Substitutions in a minibinder against Pantoea YcgZ

Target, YcgZ from Pantoea: MRQNGLPPSGKTSSLAHYFSQIDHPHQLETLGRIAVEILRENKPVSRRIICLKLIGYLEKATCEEDALHYRELLAMLFSQ

Starting binder: SSLSLNEMKEILKKYAGSPAVYIAAVEMFENAGDKEEGLEKMSEFAEEIREEIEEEGTATKAELSFLEAAEALLKKVKESQ

Here is the predicted structure of the unmutated complex.
């Protein structure tokens, strides 16, 4: 609810619209973990900061499956 | 723009500073409707990064690497007109 409800109503922000279209539980899990990291840094959750976190994860990825996962998330966030 | 998508990717590869930044920049173009939309998205993301760096007074390595690649590409596009 919080990730989709804020800043939120269902016609509302580009993040909420984007996140309503995600079909894969693993993508939601990764984005949820990134959002928690951002909030622990006392920063607002924004597309830019999520994308920068994904770039960092892609740089550290040690297997192709993880690298592809992070690339697919970046592609979705840039499709907006 | 007179630059082809492959020429734009070569510029991004030269200036991105890491494979991850290059891949992220290329994803902007792969998810745009055409090259011009990709350039517009890249310019907008770069400007968001500049504004946040100015407000924060600091920049991460990923932010600087992305700006270097984006600014190099946008400069070459301007020069190709």
């Amino acid at each position: 609810m919080r990730q989709n409800g804020l800043p939120p109503s269902g016609k509302t922000s580009s993040l909420a619209h984007y996140f309503s279209q995600i079909d894969h539980p693993h993508q939601l899990e990764t984005l949820g973990r990134i959002a928690v990291e951002i909030l622990r840094e006392n920063k607002p959750v924004s597309r830019r900061i999520i994308c920068l976190k994904l770039i960092g994860y892609l740089e550290k990825a040690t297997c192709e499956e993880d690298a592809l996962h992070y690339r697919e998330l970046l592609a979705m966030l840039f499709s907006q | 723009s007179s630059l082809s998508l492959n020429e734009m990717k070569e510029i991004l590869k030269k200036y991105a500073g890491s494979p991850a930044v290059y891949i992220a920049a290329v994803e902007m173009f792969e998810n745009a409707g055409d090259k011009e939309e990709g350039l517009e998205k890249m310019s907008e993301f770069a400007e968001e990064i500049r504004e946040e760096i100015e407000e924060e007074g600091t920049a991460t390595k990923a932010e600087l690497s992305f700006l270097e690649a984006a600014e190099a590409l946008l400069k070459k596009v301007k020069e190709s007109q």

All structures here were modelled rather than measured, so every effect on binding is a prediction.

1. What I23V produced was essentially unaltered predicted binding. In binder helix 2, I23 had rested against target L58 and R71, and valine, one carbon smaller, still reached both. Elsewhere, the salt bridge from binder E63 to target R48 disappeared at no evident cost. The starting design remained the parent sequence.

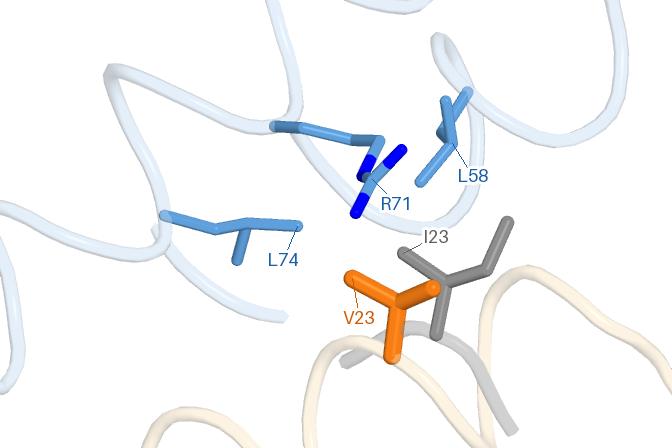
Binder I23V beside target L58, R71 and L74, with the old side chain in gray, the new one in orange and target residues in blue. These views use one predicted model apiece and draw its polar contacts as dashes; the text counts only contacts that most of the models share.

2. Under M28F, predicted binding to the target was worse. M28, in binder helix 2, had lain against target F78, whereas the variant could not be placed reliably on the target. A rigid ring may have fitted poorly where flexible methionine could adapt, even with an aromatic partner nearby. M28 was kept.

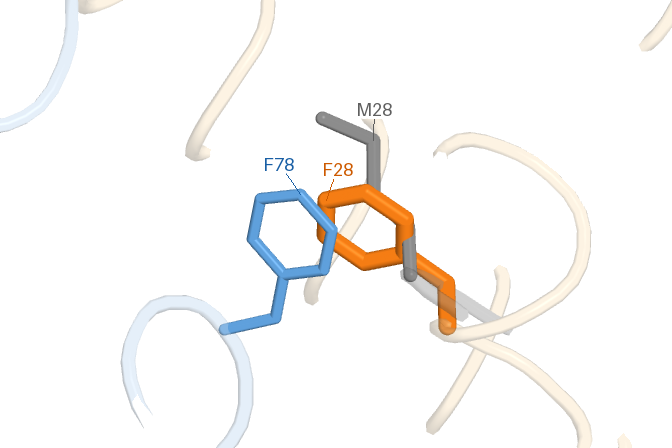
Binder M28F beside target F78.

3. The V21R/E27R variant was predicted to leave the binder less able to bind the target. In binder helix 2, V21 had only grazed target I55, while E27 had formed a salt bridge with target R71 and touched A75. No dependable binding mode emerged. Arginine at 27 might have repelled target R71, and arginine at 21 put bulk and charge near a nonpolar surface, but the two effects could not be separated. Neither substitution was retained.

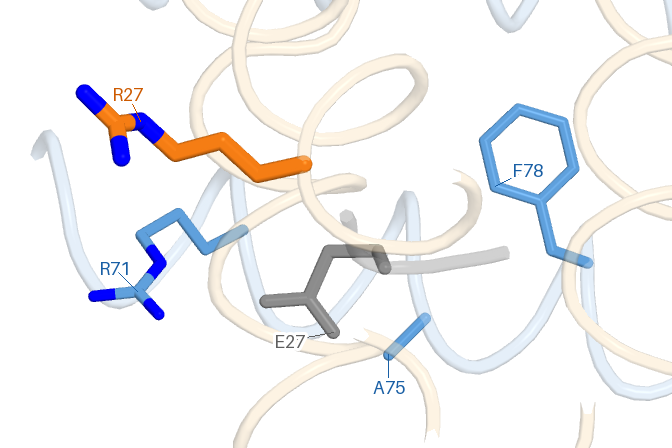
Binder E27R near target R71, A75 and F78, with the variant laid onto the earlier design's pose.

4. A24S was roughly neutral for predicted binding. Serine preserved the contact between this helix 2 position and target I55. Around it, binder N31 gained target F78, binder F45 traded target F78 for L52, binder E48 replaced E52 in packing against target R48, and binder I23 lost target L58. The gains and losses apparently balanced, and the parent sequence was unchanged.

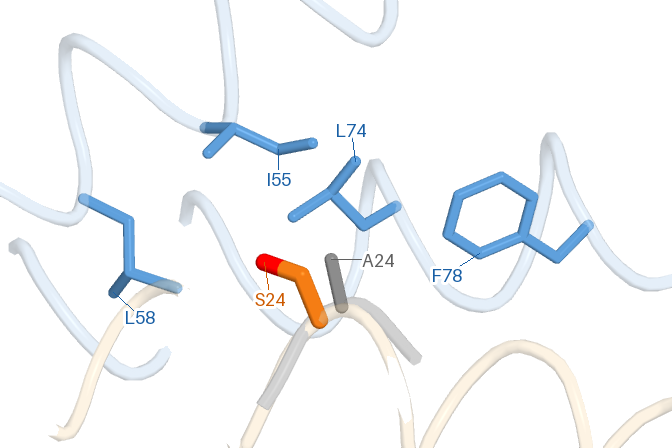
Binder A24S among target I55, L58, L74 and F78.

5. The helix 4 substitution A62Y in the binder strengthened predicted binding to the target. Alanine had made only glancing contact with target L52, whereas tyrosine lay against target I55 and G56. Binder A24 also gained a contact with target L74. Glycine leaves a helix surface open, and the broad ring probably helped by covering an area that alanine could not reach. This variant became the parent sequence.

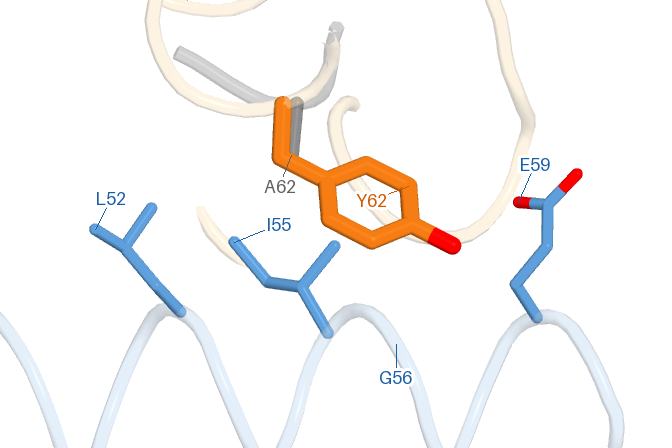
Binder A62Y alongside target L52, I55, G56 and E59.

6. What E63F produced was much weaker predicted binding. E63, in binder helix 4, had paired with the charge of target R48 and leaned on target L52; with phenylalanine, the complex had no trustworthy arrangement. The same salt bridge had been lost harmlessly in variant 1, so a bulky ring crowding the charged site was a likely part of the problem. The substitution was dropped.

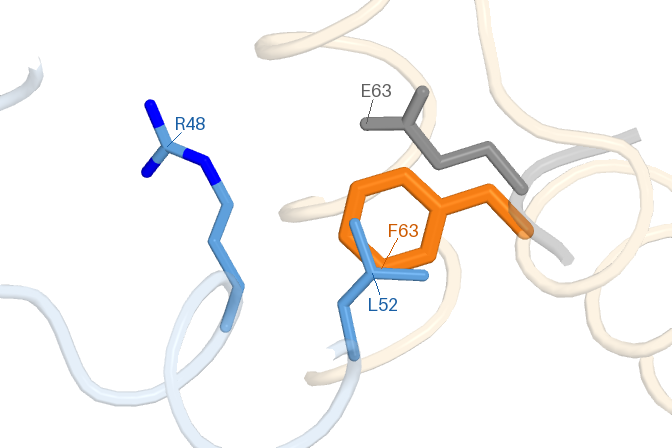
Binder E63F next to target R48 and L52.

7. Under I23G, modelled binding was worse. The isoleucine had spanned target L58 and R71, and without it the binder found no well-defined position. Unlike the tolerated valine, glycine offered no side chain to cover those residues, and its flexibility may also have loosened binder helix 2. The parent sequence kept I23.

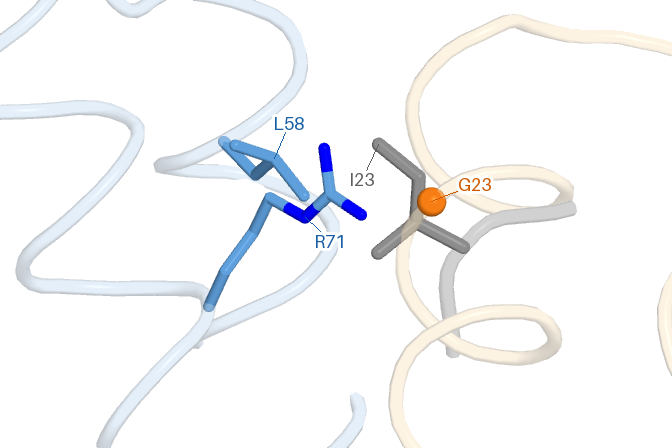
Binder I23G opposite target L58 and R71.

8. The S18N/E40R variant was predicted to leave the binder far better able to bind the target. At binder loop position 18, asparagine hydrogen-bonded to target E59, as serine had. Position 40, in binder helix 3, made no lasting target contact before or after its charge was reversed. The contacts did not explain so large a gain, and neither substitution could be credited alone. Both entered the parent sequence.

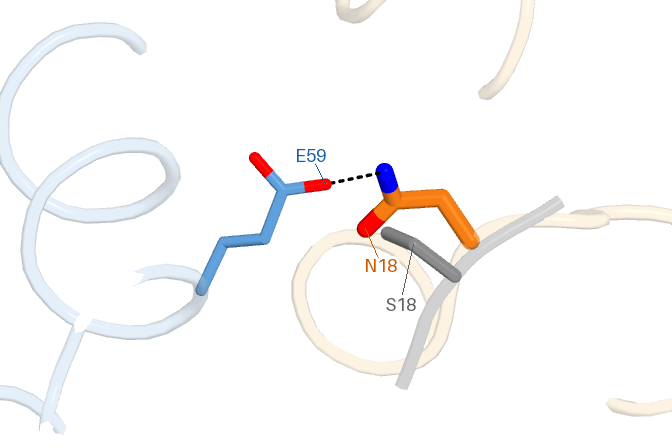
Binder S18N beside target E59.

9. E63D was favorable for predicted binding. The shorter acid in binder helix 4 kept both the salt bridge to target R48 and the contact with target L52. New interactions appeared along helix 3: binder F45 met target R47, binder E48 met target K11, and binder E52 hydrogen-bonded to target S46. Shortening the side chain while keeping its charge may have let that neighboring helix settle more snugly. D63 was carried forward.

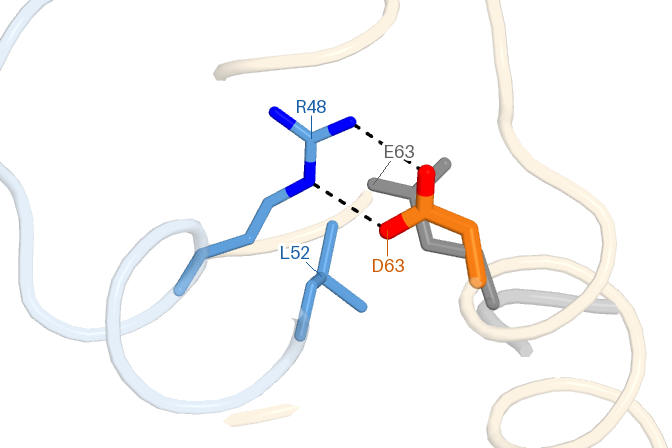
Binder E63D next to target R48 and L52.

10. The helix 2 substitution I23E in the binder left predicted binding about as it was. Glutamate still touched target L58 and R71, although binder E27 lost its salt bridge to that arginine. Together with the valine and glycine results, this suggested that position 23 needed some side-chain carbon to pack with, but not a strictly hydrophobic residue. The substitution was not adopted.

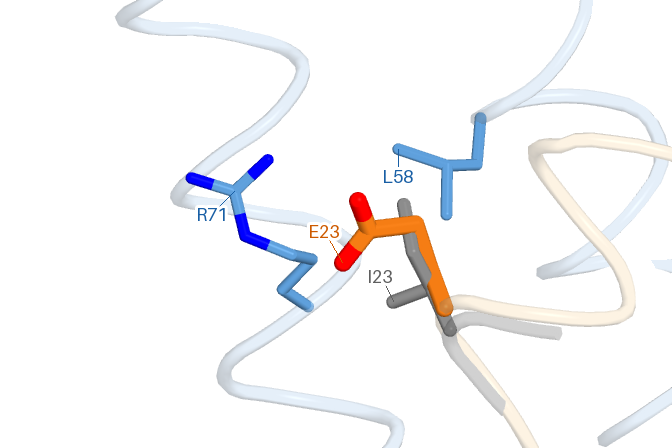
Binder I23E opposite target L58 and R71.

11. What F45L/E52D/Y62W produced was far weaker predicted binding. In binder helix 3, F45 had contacted target R47, R48, C51 and F78, while E52 had hydrogen-bonded to target S46 and formed a salt bridge with target R48. Binder Y62 by then covered target L52, I55, G56 and E59, with a hydrogen bond to the last. The variant had no reliable bound structure. Lost ring surface at 45, shorter reach at 52 or a larger ring without a hydroxyl at 62 could each have contributed. All three were discarded.

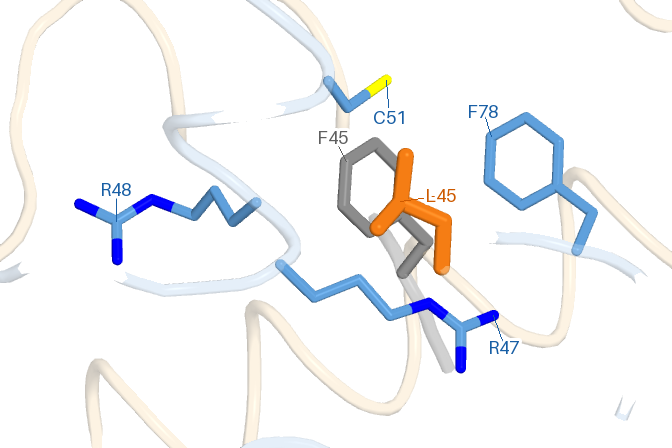
Binder F45L among target R47, R48, C51 and F78.

12. Under M28V, predicted binding was much worse. Binder M28 had touched target F78, and with valine no convincing complex formed. Valine is shorter, branches close to the backbone and suits helices less well, so it may have fallen short of the ring or disturbed helix 2. Since phenylalanine had also fared poorly, hydrophobicity alone seemed insufficient here. Methionine stayed.

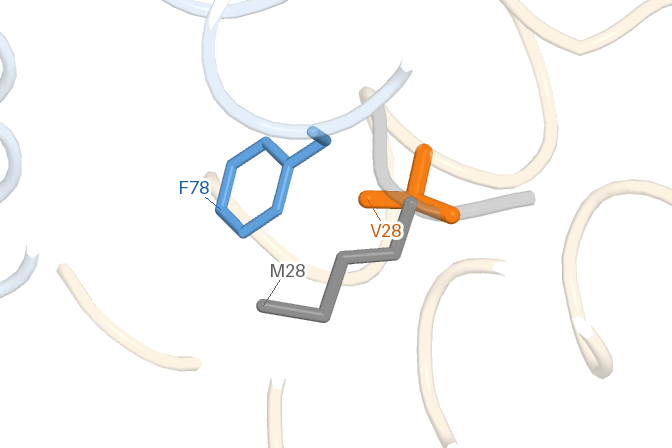
Binder M28V beside target F78.

13. The E27Q/G33K/V77A variant was predicted to leave the binder better able to bind the target. In binder helix 2, Q27 kept the contacts with target L74 and A75 but gave up the salt bridge to target R71. Binder positions 33, in a loop, and 77, in helix 4, had no persistent target contact in either form. Binder V21 also lost target I55, and binder N31 lost target S79. These losses did not account for the improvement, and no single substitution was isolated, but the salt bridge appeared dispensable. All three joined the parent sequence.

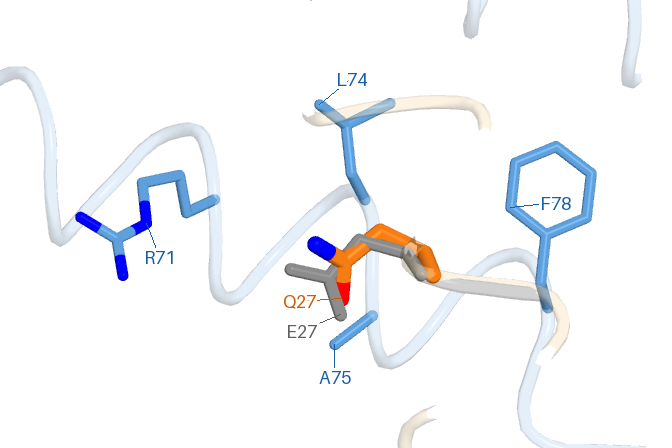
Binder E27Q near target R71, L74, A75 and F78.

14. E56Q was about neutral for computed binding. E56, in binder helix 3, had formed a salt bridge with target R48, and glutamine touched target P44 instead. Binder E52 and D63 also paired with that arginine, which probably made a further acid redundant. The parent sequence retained E56.

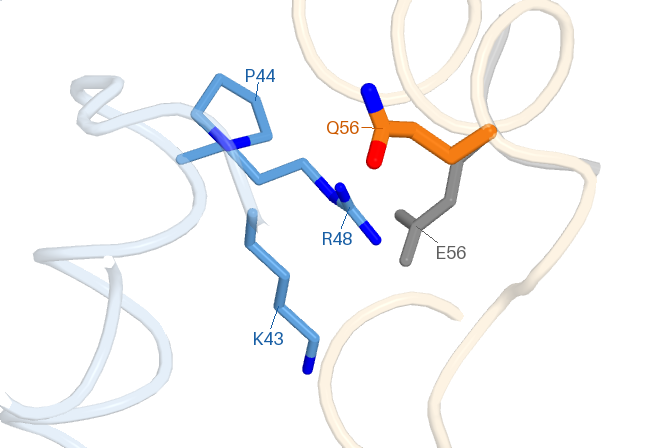
Binder E56Q near target K43, P44 and R48.

15. The helix 3 substitution K41W in the binder greatly weakened predicted binding to the target. Lysine had donated a hydrogen bond to the backbone of target F78 and lain along target Q80. With tryptophan, the binder's placement became uncertain. The stiff indole probably could not reproduce the reach of a slender, amine-tipped chain at the target's C-terminal end. K41 was kept.

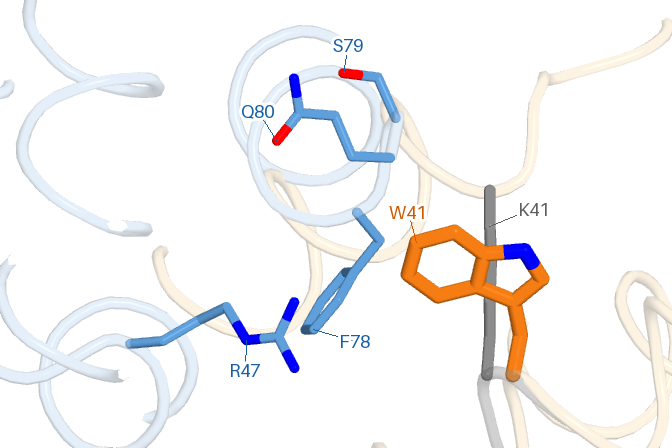
Binder K41W near target R47, F78, S79 and Q80, with the variant laid onto the earlier design's pose.

16. What A20V/I49V/E52V produced was much weaker modelled binding. A20, in binder helix 2, had nestled against target I55, L58 and E59. In binder helix 3, I49 and E52 had both rested on target R48, with E52 adding a salt bridge to it and a hydrogen bond to target S46. The variant yielded no credible complex. Crowding at 20, reduced packing at 49 and lost polar bonds at 52 were all plausible causes, and could not be told apart. None was carried forward.

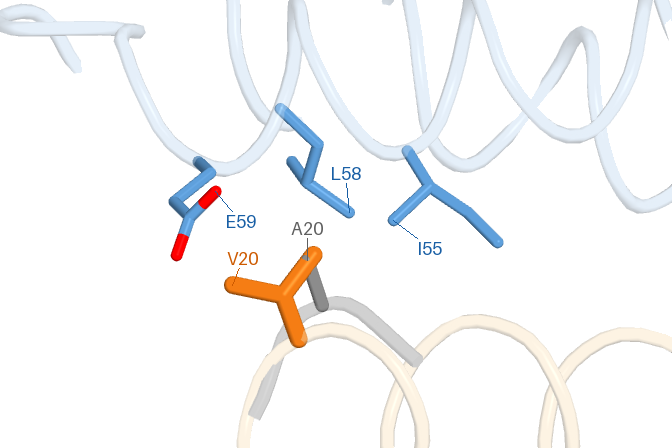
Binder A20V against target I55, L58 and E59.

The best design overall was variant 13, which carried S18N/E27Q/G33K/E40R/A62Y/E63D/V77A relative to the start. It was predicted to bind far better than the starting binder, and its interface was modelled with confidence.

Final binder: SSLSLNEMKEILKKYAGNPAVYIAAVQMFENAKDKEEGLRKMSEFAEEIREEIEEEGTATKYDLSFLEAAEALLKKAKESQ

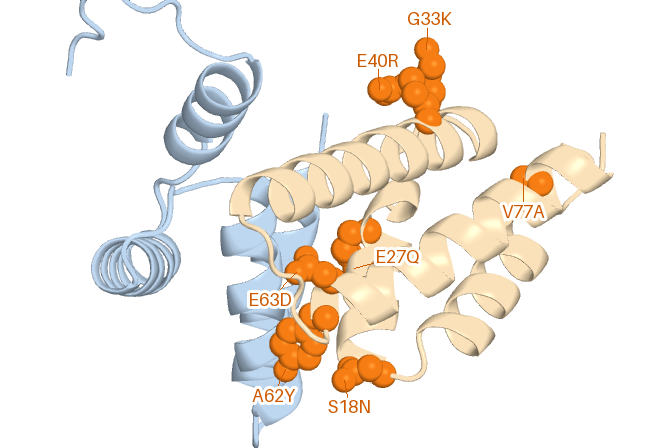
The whole final complex, with the target in pale blue, the binder in pale orange and the side chains that differ from the start as orange spheres.

The predictions favored a binder that covered the target's nonpolar helical surface at I55, L58, L74, A75 and F78. Binder helix 2 did this with small residues at 20 and 24, a medium side chain at 23, glutamine at 27 and flexible methionine at 28. Tyrosine at binder position 62 extended the cover over target G56 and was a gain on its own. It also hydrogen-bonded to target E59, as did binder N18.

Around target R48, the favored design combined packing from binder F45 and I49 with acids at 52, 56 and 63. Aspartate did better than glutamate at 63, while the charge at 56 seemed optional. Binder K41 supplied a hydrogen bond to the backbone of target F78. S18N/E40R and E27Q/G33K/V77A were supported only as sets.

The predictions argued against glycine at binder position 23, valine or phenylalanine at 28, tryptophan at 41 and phenylalanine at 63. They also disfavored V21R/E27R and both combinations that altered binder E52, without singling out any member. Individual salt bridges could be lost at little predicted cost, but replacing a flexible interface side chain with an aromatic ring was unfavorable each time it was tried.